Biochemist: The target is a VapC family toxin from a type II toxin-antitoxin system.

Target sequence: MQFLIDTHVLIWYLDGSEKLPDRIRNIINDTDNDIIVSIVSLWEVVIKTSKHKRLSIDITFADVYNHIVDRDYLLLNVSLQHLNTLETLTLHHGDPFDRMLIAQALTEGLTIISADRQFDAYPANVSW

Starting antibody Fv, numbered sequentially along each chain: VH: QVQLQQSGAELVKPGASVKLSCKASGYTFTNYRMNWVRQRPEQGLEWIGWINPSNGRTQYNEKFKGKATLTTDTSSSTAYMQLSRLTSEDSAVYFCARSPVLGGMDYWGQGTLVTVSA VL: DIVMTQSPATLSVTPGDRVSLSCRASQSVDDFLHWYQQKSHESPRLLIKYATRLLSGIPSRFSGSGSGSDFTLSINSVEPEDVGVYYCQNSFRGLYTFGAGTKLELK

Co-folded model of the target and the binder:
Amino acid sequence: MQFLIDTHVLIWYLDGSEKLPDRIRNIINDTDNDIIVSIVSLWEVVIKTSKHKRLSIDITFADVYNHIVDRDYLLLNVSLQHLNTLETLTLHHGDPFDRMLIAQALTEGLTIISADRQFDAYPANVSW
Amino acid sequence: QVQLQQSGAELVKPGASVKLSCKASGYTFTNYRMNWVRQRPEQGLEWIGWINPSNGRTQYNEKFKGKATLTTDTSSSTAYMQLSRLTSEDSAVYFCARSPVLGGMDYWGQGTLVTVSA
Amino acid sequence: DIVMTQSPATLSVTPGDRVSLSCRASQSVDDFLHWYQQKSHESPRLLIKYATRLLSGIPSRFSGSGSGSDFTLSINSVEPEDVGVYYCQNSFRGLYTFGAGTKLELK
Repeated sequence: MQFLIDTHVLIWYLDGSEKLPDRIRNIINDTDNDIIVSIVSLWEVVIKTSKHKRLSIDITFADVYNHIVDRDYLLLNVSLQHLNTLETLTLHHGDPFDRMLIAQALTEGLTIISADRQFDAYPANVSW
Repeated sequence: QVQLQQSGAELVKPGASVKLSCKASGYTFTNYRMNWVRQRPEQGLEWIGWINPSNGRTQYNEKFKGKATLTTDTSSSTAYMQLSRLTSEDSAVYFCARSPVLGGMDYWGQGTLVTVSA
Repeated sequence: DIVMTQSPATLSVTPGDRVSLSCRASQSVDDFLHWYQQKSHESPRLLIKYATRLLSGIPSRFSGSGSGSDFTLSINSVEPEDVGVYYCQNSFRGLYTFGAGTKLELK
């Protein structure tokens, strides 16, 4: 089964955070699942690290990128079709990273893994 | 193509300090953590700690806190480990090894022998 | 700290034997478990990452299995060049520990 994981889920997974439920950790660890990470999530890591010097996140952009490569996760770039889908989305909230993730999931037929209940307002499949 | 070249053997007296180096080539130095590992004679591997060259952050095995200090010089792609207040129990081969976060140590240096002798 | 317990400490084998080396963690490390081979007078070599993923250039007779706290390295037909010490190592939460090692030797 194919899962698009959001930025916080990926960071919690790398940190070993208790915020990540065992059910979700098992989904990510299951070799029968395809784990997909959007390039937009990498962009979000870069942006937030630059803006929040006091947020002590041990996980850097290089850590995230190299983990994706080392685990052979699928890296999903932004396509014109993703942008077409994004244009049609009703504005339920203003987070551009979340909206692009939703657009990508709808376009590609992916289930999103996210704790954010705001995703429930969209027609995308969300698992938590 | 990835190489980790360690500094030469050291013979030091008890109580002294030593600074070991590990020069990386063949990859982007700041993209990987650098680990240090001790192997005493006829014994297994002991993880000392890692340093992330992209931000200077470190994590140490509790056993080596106060004994080992990890630093890097990103301009020369070199990792350093200083060992302080050496005793005969610190006589060992010391390896550097790179890894991605949470990954395995995929490339190792050749090891540096440190001998602490009165 | 997570304690990694390897068994047996020493394994004496004949070429062609199928062998299994055990590694147990004191708590779950998910699949953040890696296997190394160290031959006499050499640096350790990474064989398997994330419990089951064989590194490029490692012979297919090596395999890894397990998750959580119970892991196995298998060699399905031991060759003379496989003599050495095998270490497991967890990378869970960025605090790494090695097992004490299993020495593989020829009879």

Structural biologist: All the structures and binding outcomes we discuss are computed, not measured.

Biochemist: What comes of heavy-chain serine 54 to lysine and arginine 57 to alanine, with light-chain aspartate 31 to serine?

Structural biologist: Computed binding goes down sharply, and no reliable complex emerges. Heavy-chain Ser54 only grazes target Thr60, but the other substitutions remove salt bridges to target Asp58 and Arg71, a likely cost. The starting design remains the running best.

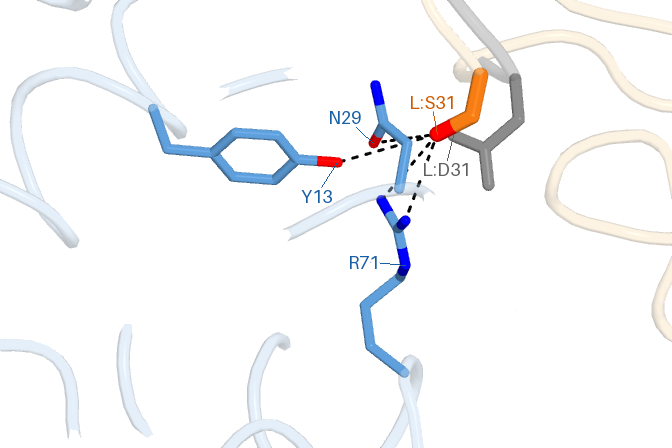
Light-chain aspartate 31 to serine, old side chain gray and new orange, with target Tyr13, Asn29 and Arg71 in blue. The close-ups each come from a single predicted structure, whose polar contacts are dashed; the discussion ignores those that don't recur across predictions.

Biochemist: And heavy-chain arginine 57 to lysine with light-chain aspartate 30 to glutamate?

Structural biologist: This candidate is expected to be a stronger binder and becomes the running best. Both substitutions preserve charge and their salt bridges. The lysine also packs against target Asp58, while the longer glutamate trades packing on target Arg25 for a hydrogen bond to Asn29. Either could help.

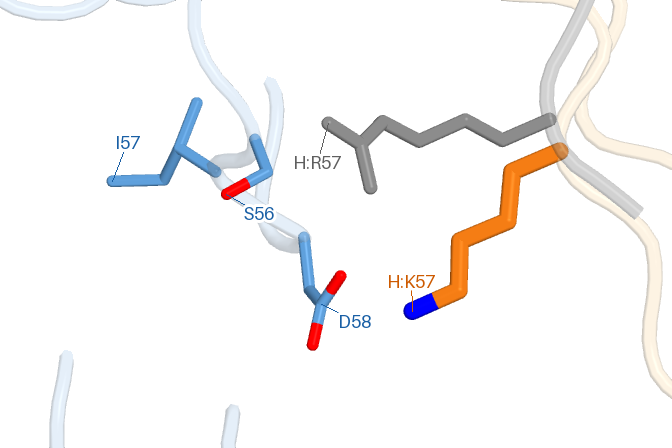
Heavy-chain arginine 57 to lysine, beside target Asp58.

Biochemist: What about heavy-chain glycine 103 to proline, with light-chain phenylalanine 32 to valine and tyrosine 50 to phenylalanine?

Structural biologist: Computed binding goes far down, leaving the pose uncertain. Valine removes the ring lying against target Tyr13, phenylalanine lacks the hydroxyl for bonding to target Asp70, and proline may distort its loop.

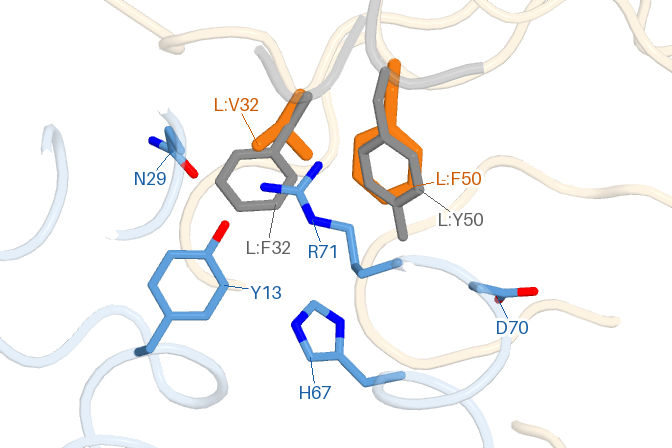
Light-chain tyrosine 50 to phenylalanine and phenylalanine 32 to valine, near target Tyr13 and Asp70.

Biochemist: Heavy-chain lysine 57 to asparagine and light-chain arginine 93 to asparagine?

Structural biologist: A weaker binder is expected. The salt bridge to target Asp58 becomes a hydrogen bond, probably a poorer anchor. Light-chain Asn93 touches target Leu55 instead of bonding to Gly16, and heavy-chain Asn52 loses its bond to target Asp63.

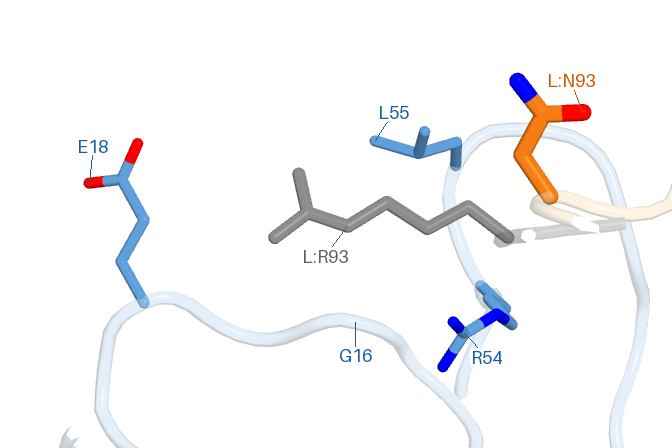
Light-chain arginine 93 to asparagine, near target Gly16 and Leu55.

Biochemist: How do heavy-chain proline 100 to glutamate and valine 101 to isoleucine fare?

Structural biologist: Computed binding goes down. The glutamate puts negative charge beside target Asp70, where proline packs, suggesting repulsion. The isoleucine reaches target Leu14 but gives up contacts with Asn66 and His67.

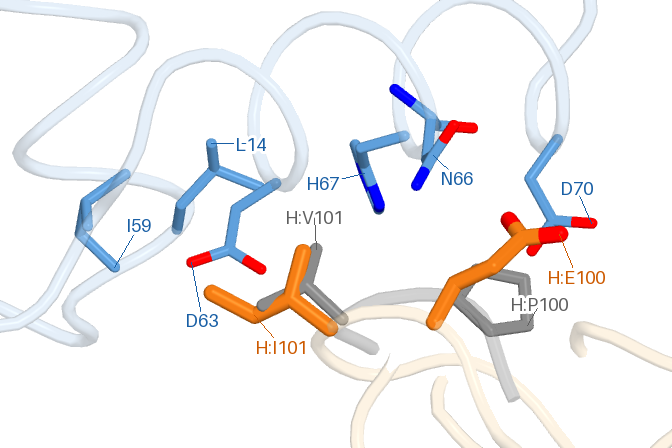
Heavy-chain proline 100 to glutamate and valine 101 to isoleucine, near target Leu14 and Asp70.

Biochemist: And heavy-chain arginine 33 to phenylalanine with valine 101 to isoleucine?

Structural biologist: That is expected to be a weaker binder. Isoleucine keeps the packing against target Asp63 and His67, whereas phenylalanine merely brushes Asp63. Losing arginine's salt bridge there is the likelier cause.

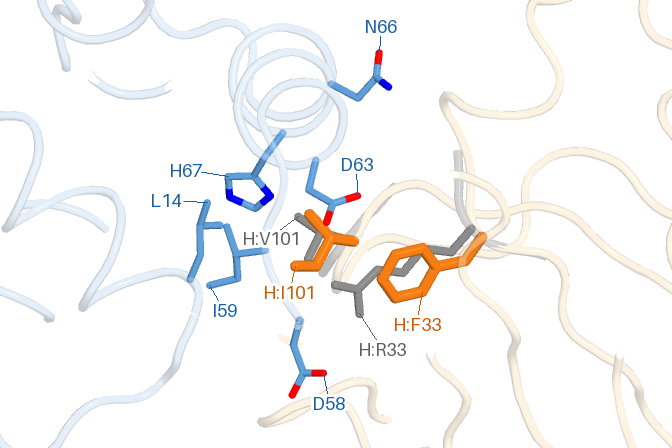
Heavy-chain arginine 33 to phenylalanine and valine 101 to isoleucine, near target Asp63 and His67.

Biochemist: What about heavy-chain serine 54 to glycine and glycine 103 to serine?

Structural biologist: Computed binding goes up, making this the running best. Glycine surrenders a hydrogen bond to target Thr60, while the new serine forms one to target Asp70. Light-chain Lys49 also swaps its bond to that aspartate's backbone for packing. The gain may outweigh the losses, though neither substitution is tested alone.

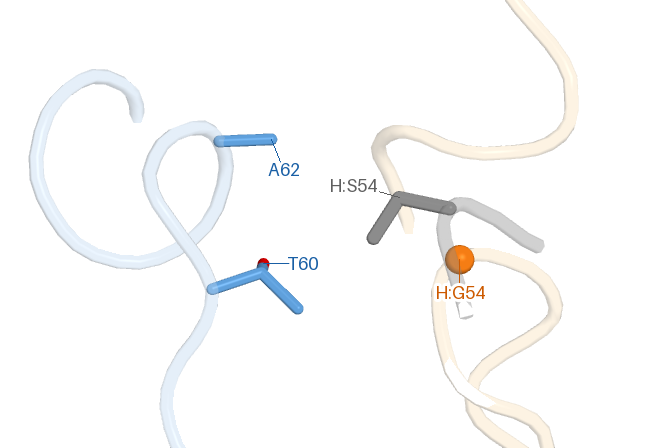
Heavy-chain serine 54 to glycine, near target Thr60 and Ala62.

Biochemist: Heavy-chain arginine 33 to leucine, leucine 102 to alanine and serine 103 to arginine?

Structural biologist: A much weaker binder is expected, with no dependable pose. The side chains that pair with target Asp63, cover Leu14 and bond to Asp70 all change, so the blame cannot be divided.

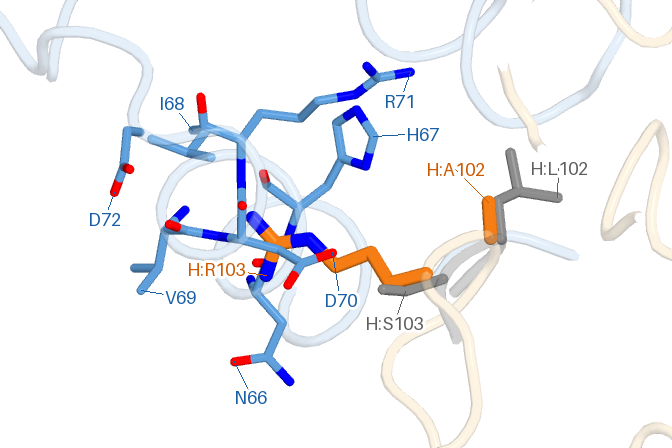
Heavy-chain serine 103 to arginine and leucine 102 to alanine, overlaid on the earlier pose near target His67 and Asp70.

Biochemist: What follows from heavy-chain valine 101 to arginine and leucine 102 to valine, plus light-chain tyrosine 50 to glutamate?

Structural biologist: Computed binding goes down steeply, and the antibody cannot be placed confidently. Arginine may crowd the space beside target Asp63, valine may fall short of target Leu14, and glutamate could repel target Asp70.

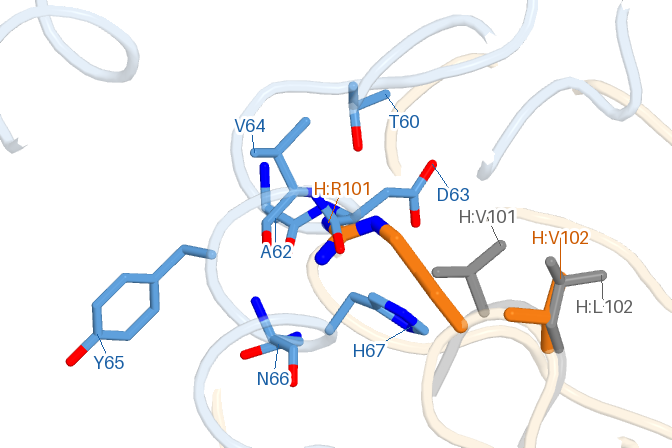
Heavy-chain valine 101 to arginine and leucine 102 to valine, overlaid on the earlier pose near target Asp63 and His67.

Biochemist: And heavy-chain tyrosine 32 to tryptophan and valine 101 to isoleucine, with light-chain arginine 53 to lysine?

Structural biologist: Computed binding goes up, and all three enter the running best. Tryptophan keeps the packing against target Asn66, and isoleucine adds hydrophobic contact with target Leu14. Lysine retains the salt bridge to target Asp72 and bonds to Arg71's backbone. The same isoleucine appears in losing candidates, so it cannot simply take the credit.

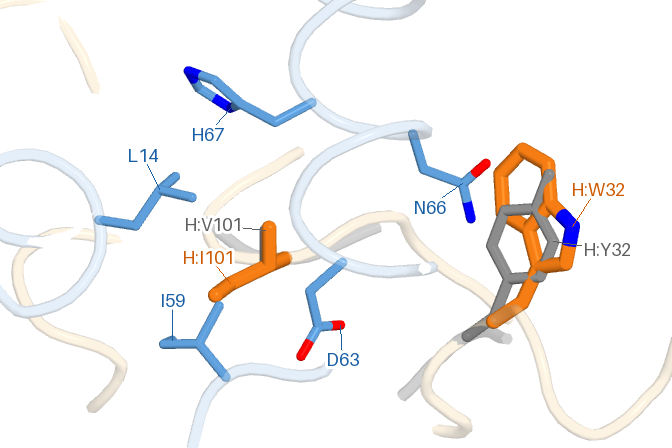
Heavy-chain valine 101 to isoleucine and tyrosine 32 to tryptophan, near target Leu14 and Asn66.

Biochemist: Heavy-chain asparagine 31 to leucine with light-chain aspartate 31 to tyrosine?

Structural biologist: This is expected to be a weaker binder. Leucine preserves the contacts with target Ala62 and Asn66, the latter through its backbone. Tyrosine rests against target Asn29 but forfeits the salt bridge to Arg71, probably the greater cost. Heavy-chain Trp32 also slips off target Asn66.

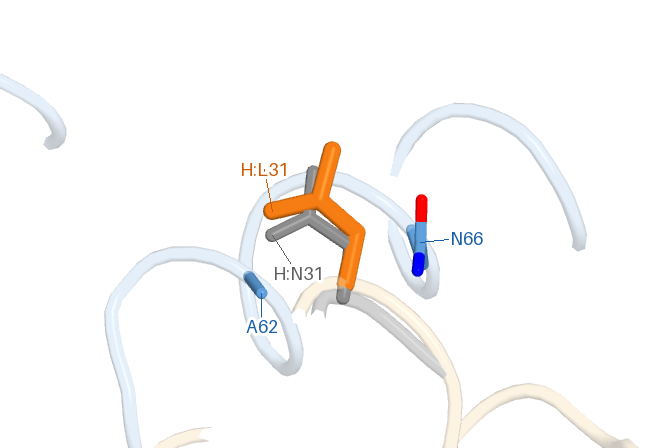
Heavy-chain asparagine 31 to leucine, beside target Ala62 and Asn66.

Biochemist: How about heavy-chain tryptophan 32 to tyrosine and proline 100 to leucine, with light-chain arginine 93 to glutamine?

Structural biologist: Computed binding goes far down. Tyrosine makes no lasting contact, leucine packs against target Asn66 as well as Asp70, and glutamine, like arginine, only skims target Gly16. Heavy-chain Asn55 and Lys57 lose their bonds to target Asp58, suggesting a wider shift.

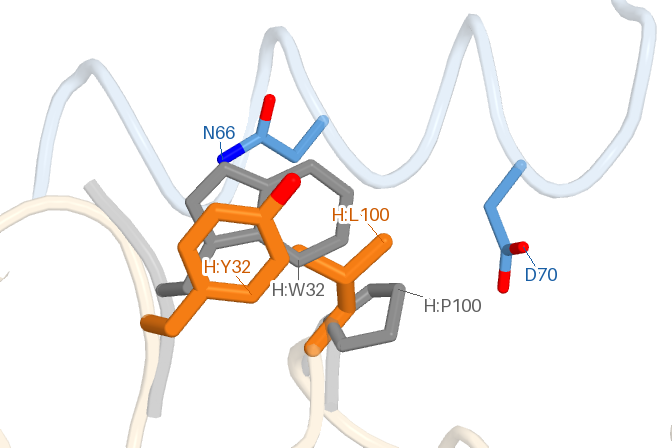
Heavy-chain proline 100 to leucine and tryptophan 32 to tyrosine, near target Asn66 and Asp70.

Biochemist: Heavy-chain proline 100 to threonine, with light-chain glutamate 30 to aspartate and lysine 49 to isoleucine?

Structural biologist: The expectation is a far weaker binder. Threonine contacts target Asn66 instead of Asp70. Isoleucine still touches target Asp70 but cannot pair with its charge, and aspartate loses the salt bridge to target Arg25. Poorer charge matching plausibly contributes.

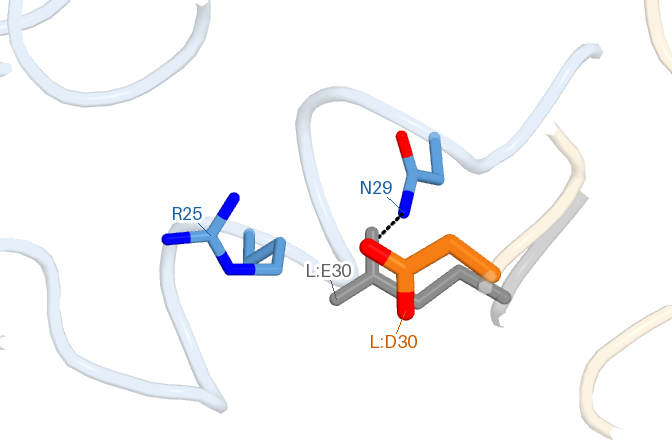
Light-chain glutamate 30 to aspartate, beside target Arg25 and Asn29.

Biochemist: What if light-chain glutamate 30 to aspartate comes with arginine 93 to leucine?

Structural biologist: Computed binding goes down. Leucine, like arginine, hardly meets target Gly16. Aspartate keeps the bond to target Asn29 but loses the bridge to Arg25. It makes that bridge in the starting design, so glutamate's advantage may be reaching both partners together.

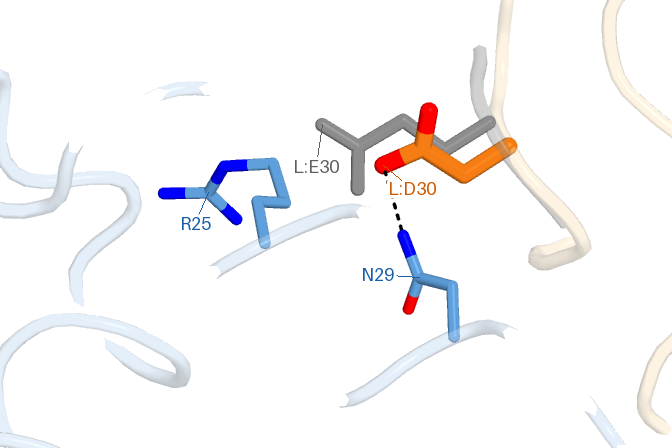
Light-chain glutamate 30 to aspartate, with target Arg25 and Asn29.

Biochemist: And light-chain aspartate 31 to proline with phenylalanine 32 to tryptophan?

Structural biologist: Computed binding goes down heavily. Proline meets target Tyr13 and Asn29, and tryptophan spreads from target Tyr13 to Leu14 and His67. But salt bridges to target Arg71, Arg25 and Asp58 disappear, and the extra packing apparently cannot compensate.

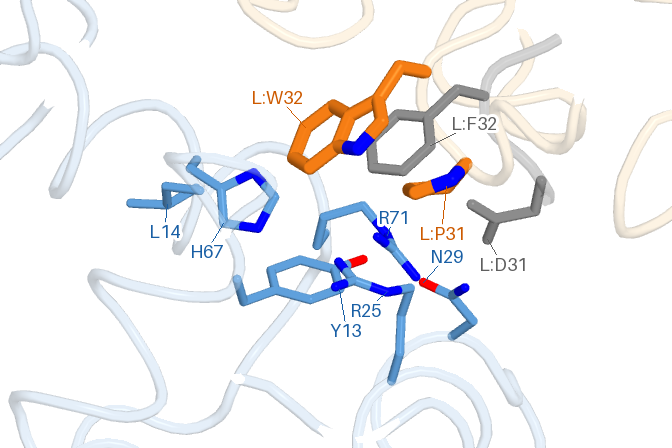
Light-chain phenylalanine 32 to tryptophan and aspartate 31 to proline, near target Tyr13 and Arg71.

Biochemist: Heavy-chain proline 100 to alanine with light-chain tyrosine 50 to arginine?

Structural biologist: This candidate is expected to be a much weaker binder. Arginine replaces a hydrogen bond to target Asp70 with a salt bridge, but sits near target Arg71, which may repel it. Alanine loses proline's packing on target Asp70 and may loosen the loop.

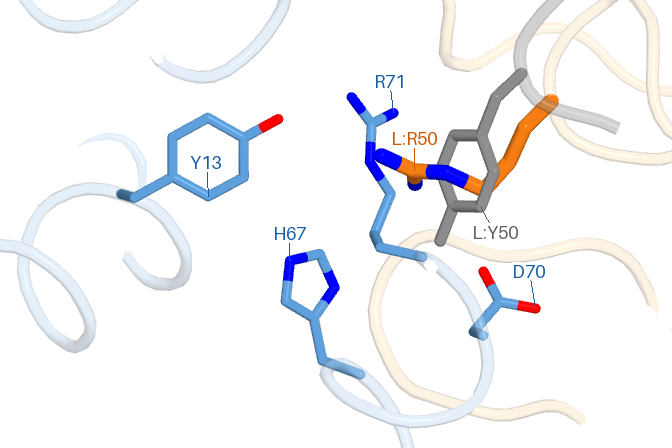
Light-chain tyrosine 50 to arginine, near target Asp70 and Arg71.

Biochemist: What about heavy-chain lysine 57 to tryptophan, isoleucine 101 to asparagine and leucine 102 to aspartate?

Structural biologist: Computed binding goes down sharply, without a trustworthy pose. Target Asp58 loses its charged partner, and polar side chains probably suit hydrophobic target Leu14 poorly.

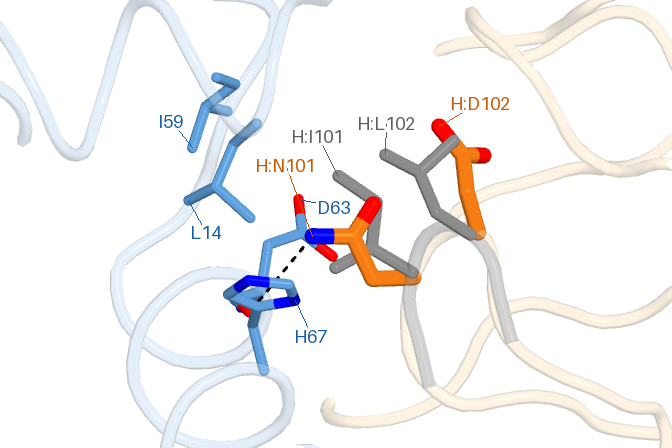
Heavy-chain isoleucine 101 to asparagine and leucine 102 to aspartate, near target Leu14 and Asp63.

Biochemist: Which design comes out best overall?

Structural biologist: The one carrying heavy-chain Trp32, Gly54, Lys57, Ile101 and Ser103, with light-chain Glu30 and Lys53. Its interface is confidently predicted, and it is expected to be a much stronger binder than the start.

Its sequence: VH: QVQLQQSGAELVKPGASVKLSCKASGYTFTNWRMNWVRQRPEQGLEWIGWINPGNGKTQYNEKFKGKATLTTDTSSSTAYMQLSRLTSEDSAVYFCARSPILSGMDYWGQGTLVTVSA VL: DIVMTQSPATLSVTPGDRVSLSCRASQSVEDFLHWYQQKSHESPRLLIKYATKLLSGIPSRFSGSGSGSDFTLSINSVEPEDVGVYYCQNSFRGLYTFGAGTKLELK

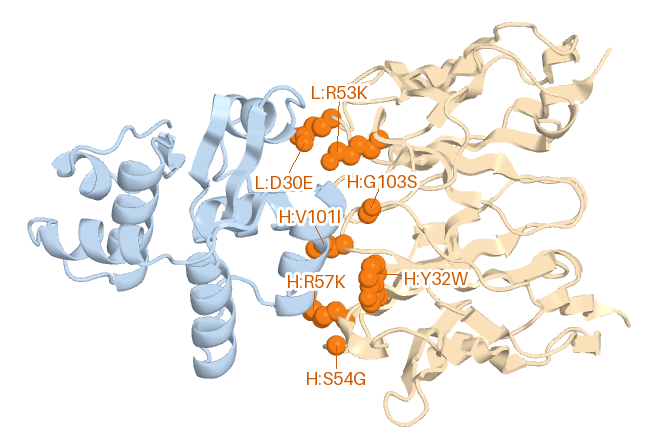
The final complex, target pale blue and binder pale orange, with side chains that differ from the start as orange spheres.

Biochemist: So what does this target want from a binder?

Structural biologist: The predictions favor matched charges around a hydrophobic patch, although grouped substitutions make each preference an inference. Positive heavy-chain Arg33 and Lys57 face target Asp63 and Asp58, and light-chain Lys49 and Lys53 face target Asp70 and Asp72. Negative light-chain Glu30 and Asp31 meet target Arg25 and Arg71.

For packing, they favor aliphatic heavy-chain Ile101 and Leu102 on target Leu14, aromatic light-chain Phe32 on target Tyr13, and heavy-chain Trp32 on target Asn66. Target Asp70 suits heavy-chain Pro100, with hydroxyls from heavy-chain Ser103 and light-chain Tyr50.

They disfavor trading salt bridges for bulk, placing like charges beside target Asp70 or Arg71, replacing heavy-chain Pro100, and making heavy-chain Leu102 smaller or charged.